# Shaping a minibinder for a MarR-type protein

The target is an HTH MarR-type domain-containing protein from Actinomycetes. Its binding site is mostly helical, with a few loop residues, and mixes nonpolar patches with charged side chains, many of them arginines.

Target sequence: MGDGDDGNGDARSLAERAERAARAEQAAEAAGSELVHDFGLLFKAAGRLEQRIDAALRARCGIHHTMFELLIRLCREPGEEVSQAMLAGELVLTSSGTTRLIDRMEEAGLVRRRRPSPTDRRVTVVEATGQGRAVFLEAAAVHAEVVEECFVVPVDDADYTALVRALTAINTAVGGRAERRAGGPGGPGTS

The starting design is an 85-residue minibinder that meets this site mainly through helices 1, 3 and 4.

Starting sequence: SDELFDEFVEDIREVLEQNGFPEELIDAAIEQLREYEEEYLELGRIDWDRLLDVLFDFADEEGVPDDGELVFDVMRIARYFFPNS

Structure prediction before any mutation:
């Protein structure tokens, strides 16, 4: 009968537990790295699509993406008065940056400024001109073409359907919080 | 340095502060933009694809956990500062 029962078995057991803990930590780090990579794919695709739209707008419409966003805001609700201050809050720009953008667009004949009240000279309404509306419609068509070519065509129908479902579920789950961020749809916590 | 680029960087700091980014991240982003400025000055214009890649690489290196809002905000500001690039 062997009497090899000693503390060596305890030391071996501790070493085995330490090795399992190290492997579990490595697996958790690898899983976390894959999640960061997968999320990175989403925002890189969105950024590259936005840049493709910007390039097409510059080449075909003579405007950049931020000018297009301003025109969307002016043309979205016919008859709604949009102040320069509202645009500053919605475009993720400083007040001076918004003024500079509107100055350029006015010089290009795309927008005009108007004062709705002679007694309140600090309120300036910004309106799209006829040329501004025409450029907006042209830009909207270019935008749709780029989205078709760069977002829809590269993805087969089954994957596209699944992608839209997934993005819809995500936006539903986090929509209230996303509305609070600057540059998003706007929410009570970010505006 | 270029005066227009200086104004761009000043606007970047102000907007990113308003959007709640940590000052350390803002400082690092500005440092990255100052490194990129050499390419802008040599080329005489913004290389938009290159700038976007630089900002994505920066965000990856800094481990920025947000949804890419920093990169989008910087690109949006750059587009209105450099409309002729």
């Amino acid at each position: 009968m062997g009497d090899g029962d000693d503390g060596n078995g305890d030391a071996r057991s501790l070493a085995e537990r330490a090795e399992r803990a190290a492997r579990a930590e490595q697996a958790a780090e690898a899983a976390g790295s894959e999640l960061v990579h997968d999320f990175g794919l989403l925002f890189k695709a969105a950024g590259r699509l936005e840049q493709r739209i910007d390039a097409a707008l510059r080449a075909r419409c003579g405007i950049h993406h931020t000018m297009f966003e301003l025109l969307i805001r002016l043309c979205r609700e016919p008859g709604e008065e949009v102040s320069q201050a509202m645009l500053a809050g919605e475009l993720v720009l400083t007040s001076s940056g918004t003024t500079r953008l509107i100055d350029r667009m006015e010089e290009a004949g795309l927008v005009r400024r108007r004062r709705p009240s002679p007694t309140d000279r600090r309120v300036t309404v910004v309106e799209a001109t006829g040329q501004g509306r025409a450029v907006f419609l042209e830009a909207a068509a270019v935008h749709a073409e780029v989205v078709e070519e760069c977002f829809v065509v590269p993805v087969d129908d089954a994957d596209y359907t699944a992608l839209v479902r997934a993005l819809t579920a995500i936006n539903t789950a986090v929509g209230g919080r996303a509305e609070r961020r600057a540059g998003g749809p706007g929410g009570p916590g970010t505006s | 340095s270029d005066e227009l680029f200086d104004e761009f960087v000043e606007d970047i700091r102000e907007v990113l502060e308003q959007n709640g980014f940590p000052e350390e991240l803002i400082d690092a982003a500005i440092e990255q933009l100052r490194e990129y400025e050499e390419e802008y000055l040599e080329l005489g214009r913004i290389d938009w694809d290159r700038l976007l890649d630089v900002l994505f690489d920066f965000a990856d290196e800094e481990g920025v956990p947000d949804d890419g809002e920093l990169v989008f905000d910087v690109m949006r500001i750059a587009r209105y500062f450099f409309p002729n690039s």

All structures and binding outcomes here are computed, not measured in a laboratory. Each round edits the best design so far, called the reference, and is judged against it.

## Round 1

What happens to binding in the Asn19Gln/Asn84Asp variant? It is predicted to rise sharply. On binder helix 1, Asn19 only grazes target Val92, whereas the longer glutamine rests against it. In the binder's terminal loop, Asp84 trades a faint contact with target Arg58 for a salt bridge to target Arg104. Both changes plausibly help, but their shares cannot be separated. The pair is carried forward.

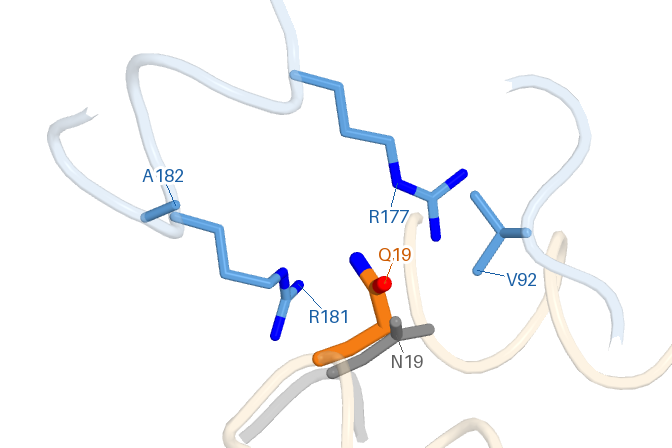
Asn19Gln, with the old side chain in gray, the new one in orange, and target Val92, Arg177, Arg181 and Ala182 in blue. The close-ups each come from a single predicted structure, whose polar contacts are dashed; the text follows the consensus of the predictions, so the two can differ.

## Round 2

Would Asp84Thr make the binder better? Probably not; it looks far worse in the prediction. Neutral threonine loses the salt bridge to target Arg104 and merely brushes target Arg58. Since only one residue changes, this suggests that the loop's negative charge matters in its own right.

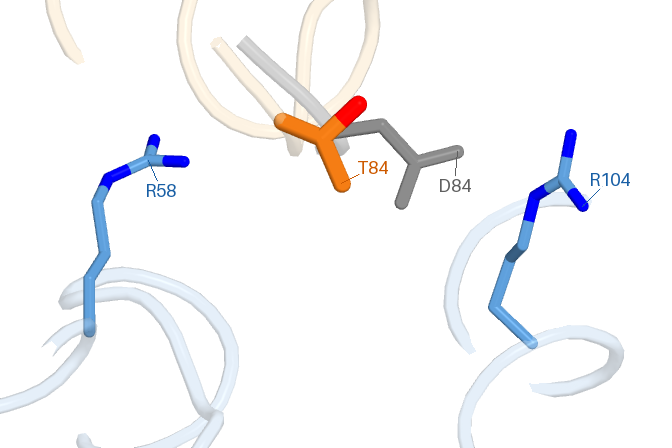
Asp84Thr beside target Arg58 and Arg104.

## Round 3

Would the Tyr80Trp variant bind the target less well than the reference? Yes, it is expected to bind much less well. On binder helix 4, tryptophan keeps tyrosine's contacts with target Leu93, Gly97 and Arg100 and adds a backbone hydrogen bond to target Arg104. However, binder Arg76 loses its backbone hydrogen bond to target Thr66 and its contact with target Leu93, while binder Phe81 leaves target Arg100. The larger ring may crowd its neighbors.

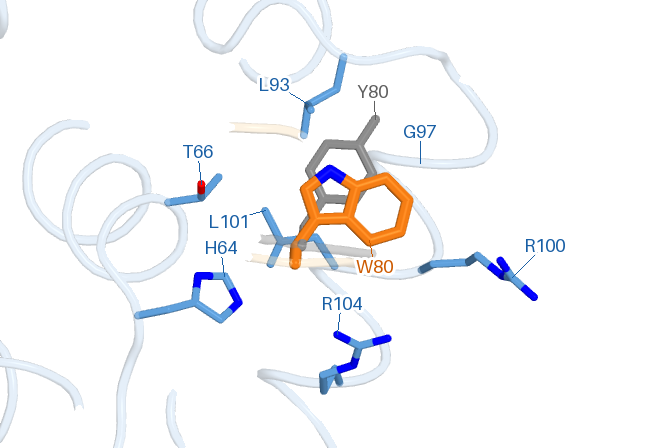
Tyr80Trp among target Thr66, Leu93, Gly97, Arg100 and Arg104.

## Round 4

Is the interaction with the target likely to be reinforced by Trp48Pro? No, it is predicted to be undermined. Trp48, on binder helix 3, spans target Gln51 and Arg58; proline reaches only the former. The salt bridge from binder Asp84 to target Arg104 also disappears. Proline offers less surface and, lacking a backbone amide hydrogen, may disturb the helix.

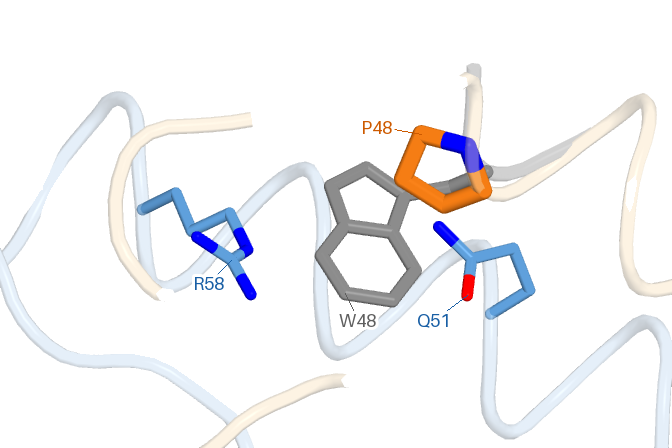
Trp48Pro with target Gln51 and Arg58.

## Round 5

Does the Met75Asp variant hold on to the target more tightly? Seemingly not; its modelled grip loosens greatly. Met75, on binder helix 4, hardly reaches target Gln51, and the variant cannot be placed reliably on the target, so contacts give no explanation. Replacing a nonpolar, helix-friendly residue with a short acid may harm the binder's own fold.

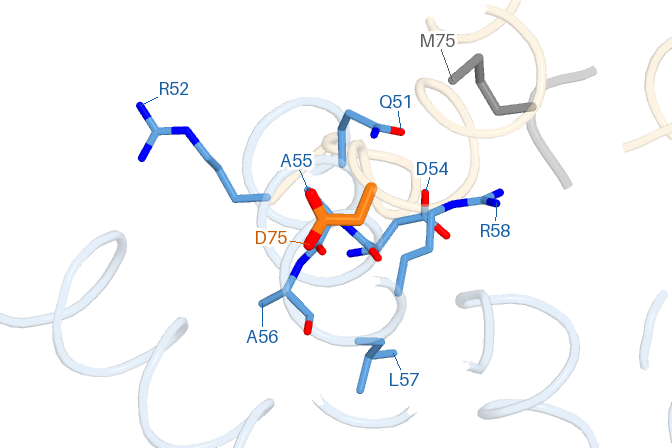
Met75Asp laid onto the reference pose, near target Gln51, Asp54 and Arg58.

## Round 6

Can the Asp11Ser/Phe81Asp variant out-bind the reference? No, it is predicted to fall far short. In the reference, Asp11 on binder helix 1 hydrogen-bonds to target Thr94, and Phe81 on binder helix 4 lies against target Arg100. The variant's binding arrangement is uncertain. Serine may be too short for that bond, and aspartate lacks the ring's broad surface, but neither edit can be singled out.

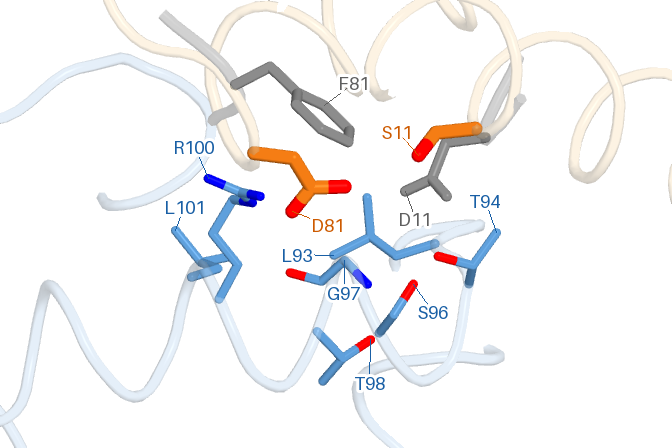
Asp11Ser/Phe81Asp laid onto the reference pose, near target Thr94, Ser96 and Arg100.

## Round 7

What happens to binding in the Phe56Trp variant? Computed binding drops steeply. Phe56, on binder helix 3, touches target Phe43, Lys44 and Arg48, while tryptophan keeps only the first two. Binder Asp67 gains contact with target Phe43, but binder Asp84 loses its bridge to target Arg104. The bulkier ring may shift how the whole binder sits.

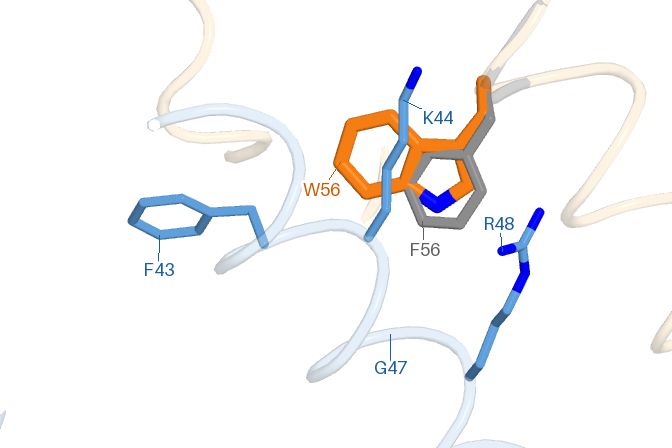
Phe56Trp with target Phe43, Lys44, Gly47 and Arg48.

## Round 8

Would Arg79Lys make the binder better? Probably not; predicted binding is far weaker. Arg79, on binder helix 4, forms salt bridges with target Glu50 and Asp54, hydrogen-bonds to target Gln51, and contacts target His64 and His65. With lysine, no dependable complex emerges. The charge is unchanged, so the likely loss is arginine's flat guanidinium group, which can engage several partners at once.

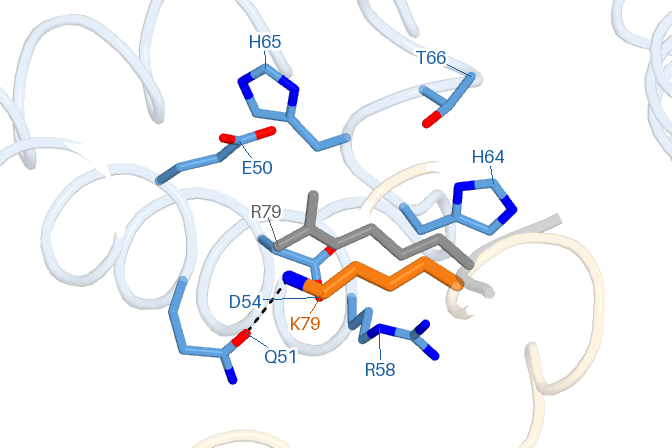
Arg79Lys among target Glu50, Gln51, Asp54, His64 and His65.

## Round 9

Would the Phe82Val variant bind the target less well than the reference? Yes, far less well, by prediction. Phe82, in the binder's terminal loop, makes only glancing contact with target Arg58, and the variant has no trustworthy placement. The contacts do not explain this; perhaps the ring braces the loop against the rest of the binder.

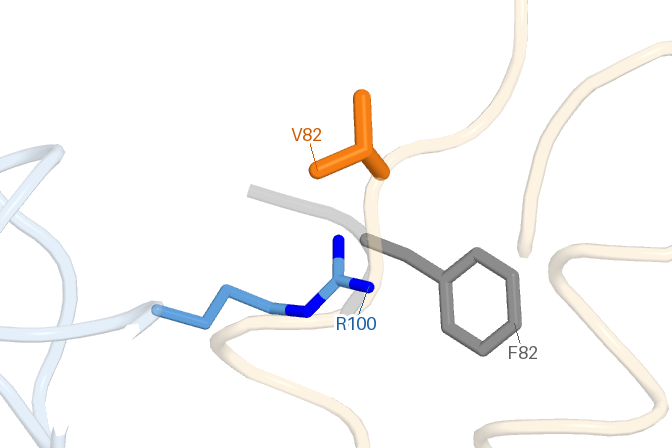
Phe82Val laid onto the reference pose, near target Arg100.

## Round 10

Is the interaction likely to be reinforced by Asp73Glu? No, it is expected to be badly undermined. Either acid at this spot on binder helix 4 scarcely meets target Val92. Yet binder Arg76 loses its packing and backbone hydrogen bond with target Thr66, and binder Asp11 loses packing against target Thr94. The extra methylene seems to act indirectly, by unsettling other residues.

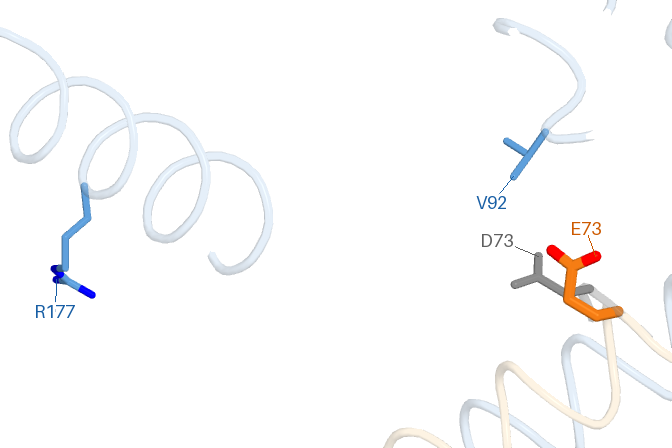
Asp73Glu near target Val92 and Arg177.

## Round 11

Does the Glu14Asn/Asp60Tyr variant hold on to the target more tightly? Seemingly not; its predicted grip loosens. On binder helix 1, Glu14 rests against target Thr94, which the shorter asparagine only skims. On binder helix 3, Tyr60 gives up aspartate's salt bridge to target Lys44 and finds no lasting partner. Either loss could account for the decline.

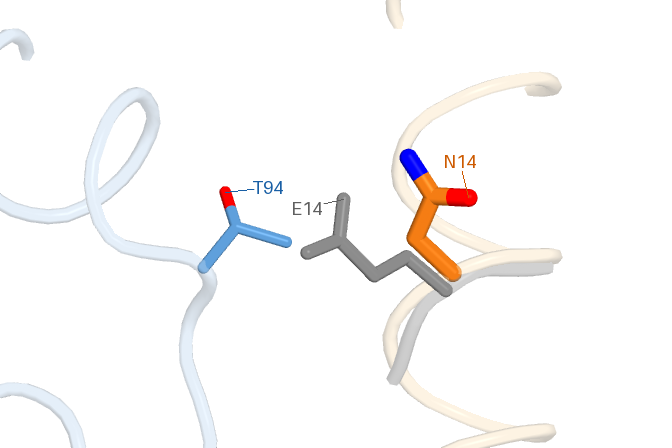
Glu14Asn beside target Thr94.

## Round 12

Can the Phe56Val/Gly68Ser variant out-bind the reference? No, its computed binding falls far short. In the reference, binder Phe56 covers target Phe43, Lys44 and Arg48, while Gly68 on binder helix 4 just grazes target Phe43. The variant's position on the target is unresolved. Losing the ring is a plausible cause, although serine may also contribute.

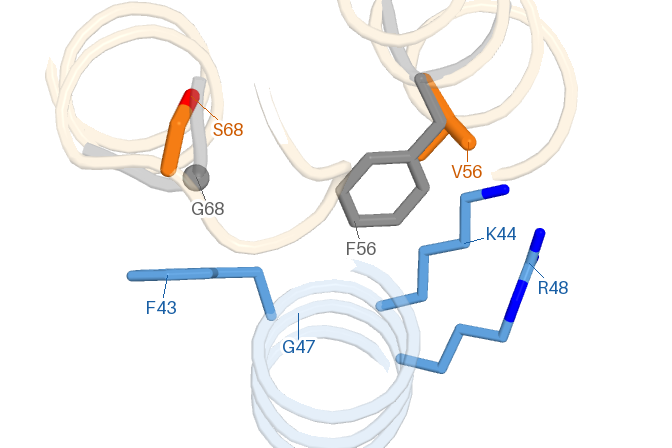
Phe56Val/Gly68Ser laid onto the reference pose, near target Phe43, Lys44, Gly47 and Arg48.

## Round 13

What happens to binding in the Phe72Leu variant? It is predicted to stay about the same. On binder helix 4, leucine retains contact with target Phe43 and Ala46 but lets go of target Gly47 and Glu50. Binder Phe56 picks up target Gly47, which may compensate. A smaller nonpolar side chain seems adequate here, but the reference keeps Phe72.

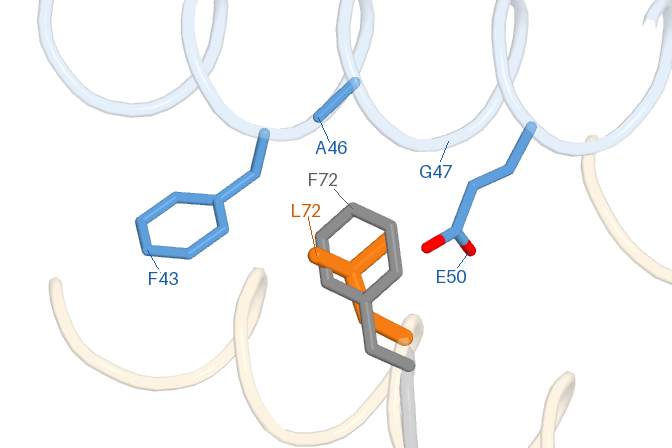
Phe72Leu with target Phe43, Ala46, Gly47 and Glu50.

## Round 14

Would Gly68Tyr make the binder better? Probably, yes, and by a large predicted margin. Where glycine hardly meets target Phe43, tyrosine extends from binder helix 4 to lie against both target Gly40 and Phe43. Nearby, binder Pro65 gains contact with target Phe39. Having no side chain, target Gly40 leaves room for a ring, so the gain probably comes from covering this nonpolar patch. Tyr68 joins the reference.

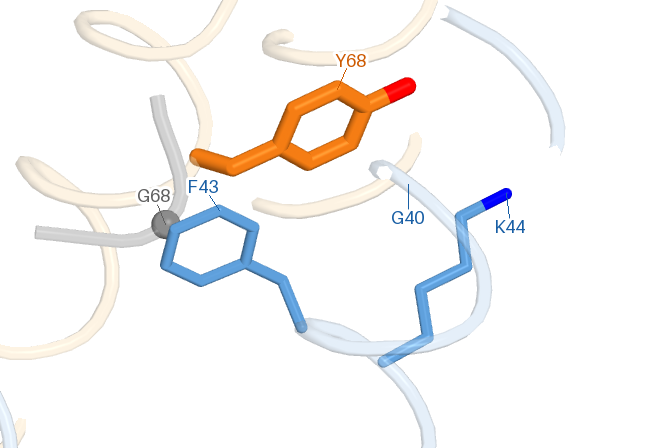
Gly68Tyr with target Gly40, Phe43 and Lys44.

## Round 15

Would the Ile12Val variant bind the target less well than the reference? No, it is expected to bind about as well. Neither residue at this position on binder helix 1 makes a lasting target contact. A salt bridge from binder Glu69 to target Arg180 vanishes at little apparent cost. The edit is not kept.

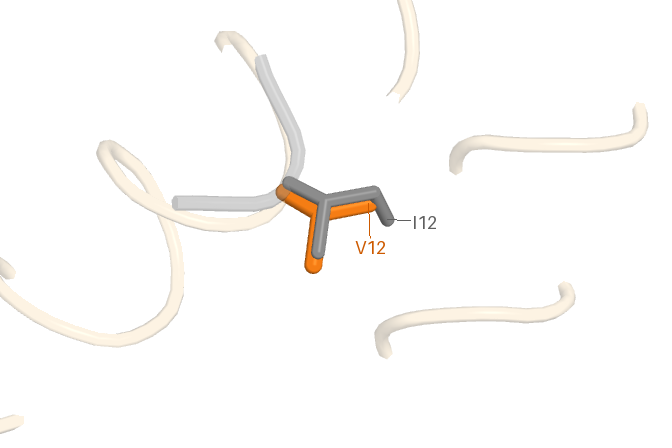
Ile12Val, with no target residue close enough to be drawn.

## Round 16

Is the interaction likely to be reinforced by Phe21His? No, the prediction leaves it much as it is. Phe21, in a binder loop, leans on target Arg181, whereas histidine has no consistent partner. Binder Glu69 again loses target Arg180, while binder Arg76 gains target Leu91. Contacts near the target's C-terminus appear to count for little. The reference is unchanged.

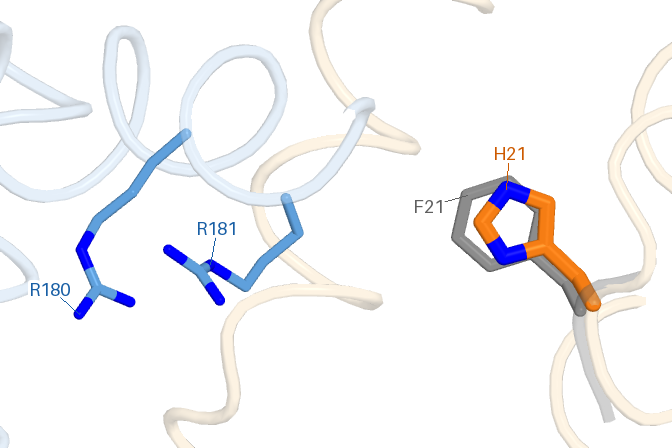
Phe21His near target Arg180 and Arg181.

## Round 17

Does the Tyr80Val variant hold on to the target more tightly? Seemingly yes; its modelled grip is firmer. Valine keeps tyrosine's contacts with target Leu93, Gly97, Arg100 and Leu101 and adds target Thr66. Binder Asp11 gains a hydrogen bond to target Ser96, although binder Arg79 now sits near the like charge of target Arg58. Together with the tryptophan result, this suggests that a compact nonpolar residue lets binder helix 4 settle better. Val80 is carried forward.

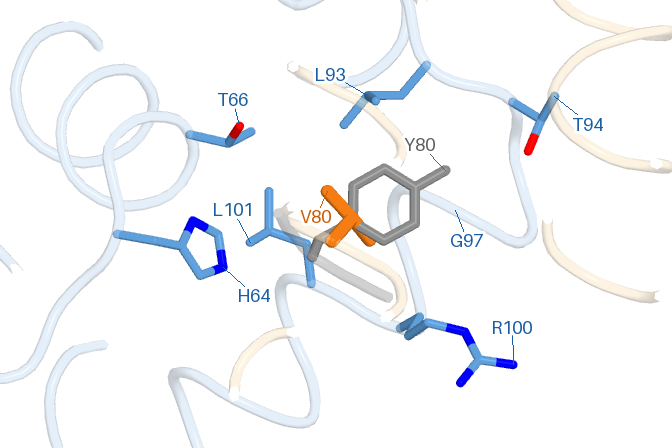
Tyr80Val among target Thr66, Leu93, Gly97, Arg100 and Leu101.

## Round 18

Can the Asp49Gln/Phe56Tyr variant out-bind the reference? No, the prediction is roughly a tie. On binder helix 3, position 49 only brushes target Gln51 either way. Binder Tyr56 still touches target Lys44, but exchanges packing against target Phe43 and Gly47 for a hydrogen bond to the former's backbone and contact with target Arg48. Binder Asp53 loses its salt bridge to that arginine. Gains and losses may cancel, and neither edit is kept.

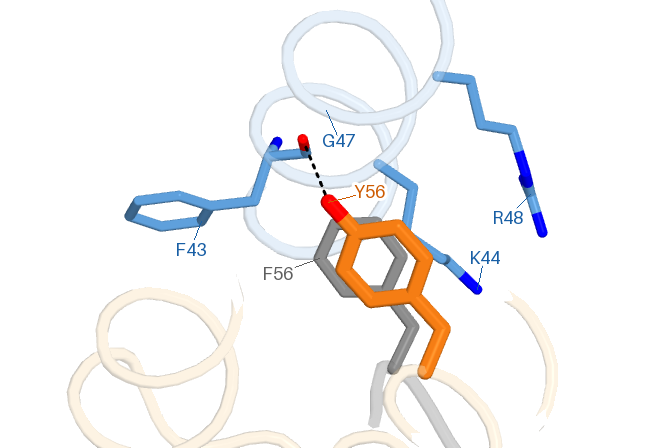
Phe56Tyr with target Phe43, Lys44, Gly47 and Arg48.

## The resulting design

The best design overall is the round 17 variant, Asn19Gln/Gly68Tyr/Tyr80Val/Asn84Asp, which is predicted to bind far better than the start.

Final sequence: SDELFDEFVEDIREVLEQQGFPEELIDAAIEQLREYEEEYLELGRIDWDRLLDVLFDFADEEGVPDDYELVFDVMRIARVFFPDS

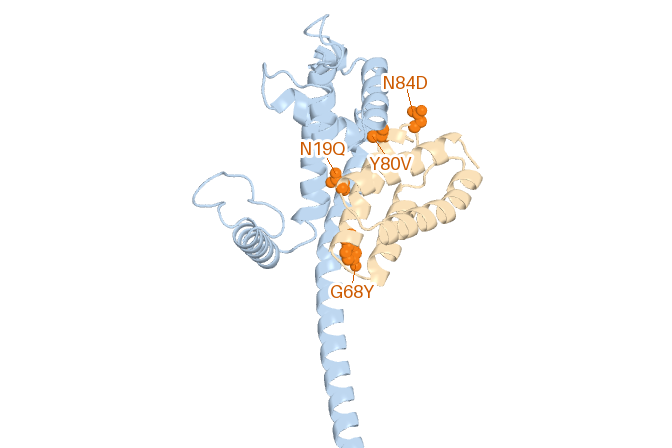
The whole final complex, with the target in pale blue, the binder in pale orange, and side chains that differ from the start as orange spheres.

## What this target wants from a binder

The predictions favor nonpolar cover around target Gly40, Phe43 and Gly47. On the binder, that means tyrosine at 68, phenylalanine or leucine at 72, and a single aromatic ring at 56. The patch around target Leu93 and Gly97 prefers compact valine at binder position 80.

They also favor well-placed charges: arginine at binder position 79, facing target Glu50 and Asp54, and aspartate at binder position 84, facing target Arg104. Binder Asp11, Glu14, Gln19, Asp60 and Phe81 look worth keeping, though the evidence for each comes from paired edits.

Binder choices to avoid, on these predictions, include tryptophan at 56 or 80, lysine at 79, and proline in place of Trp48. Sparse contact does not make a position safe to edit: binder Asp73, Met75 and Phe82 hardly meet the target, yet the replacement tried at each sharply weakens predicted binding.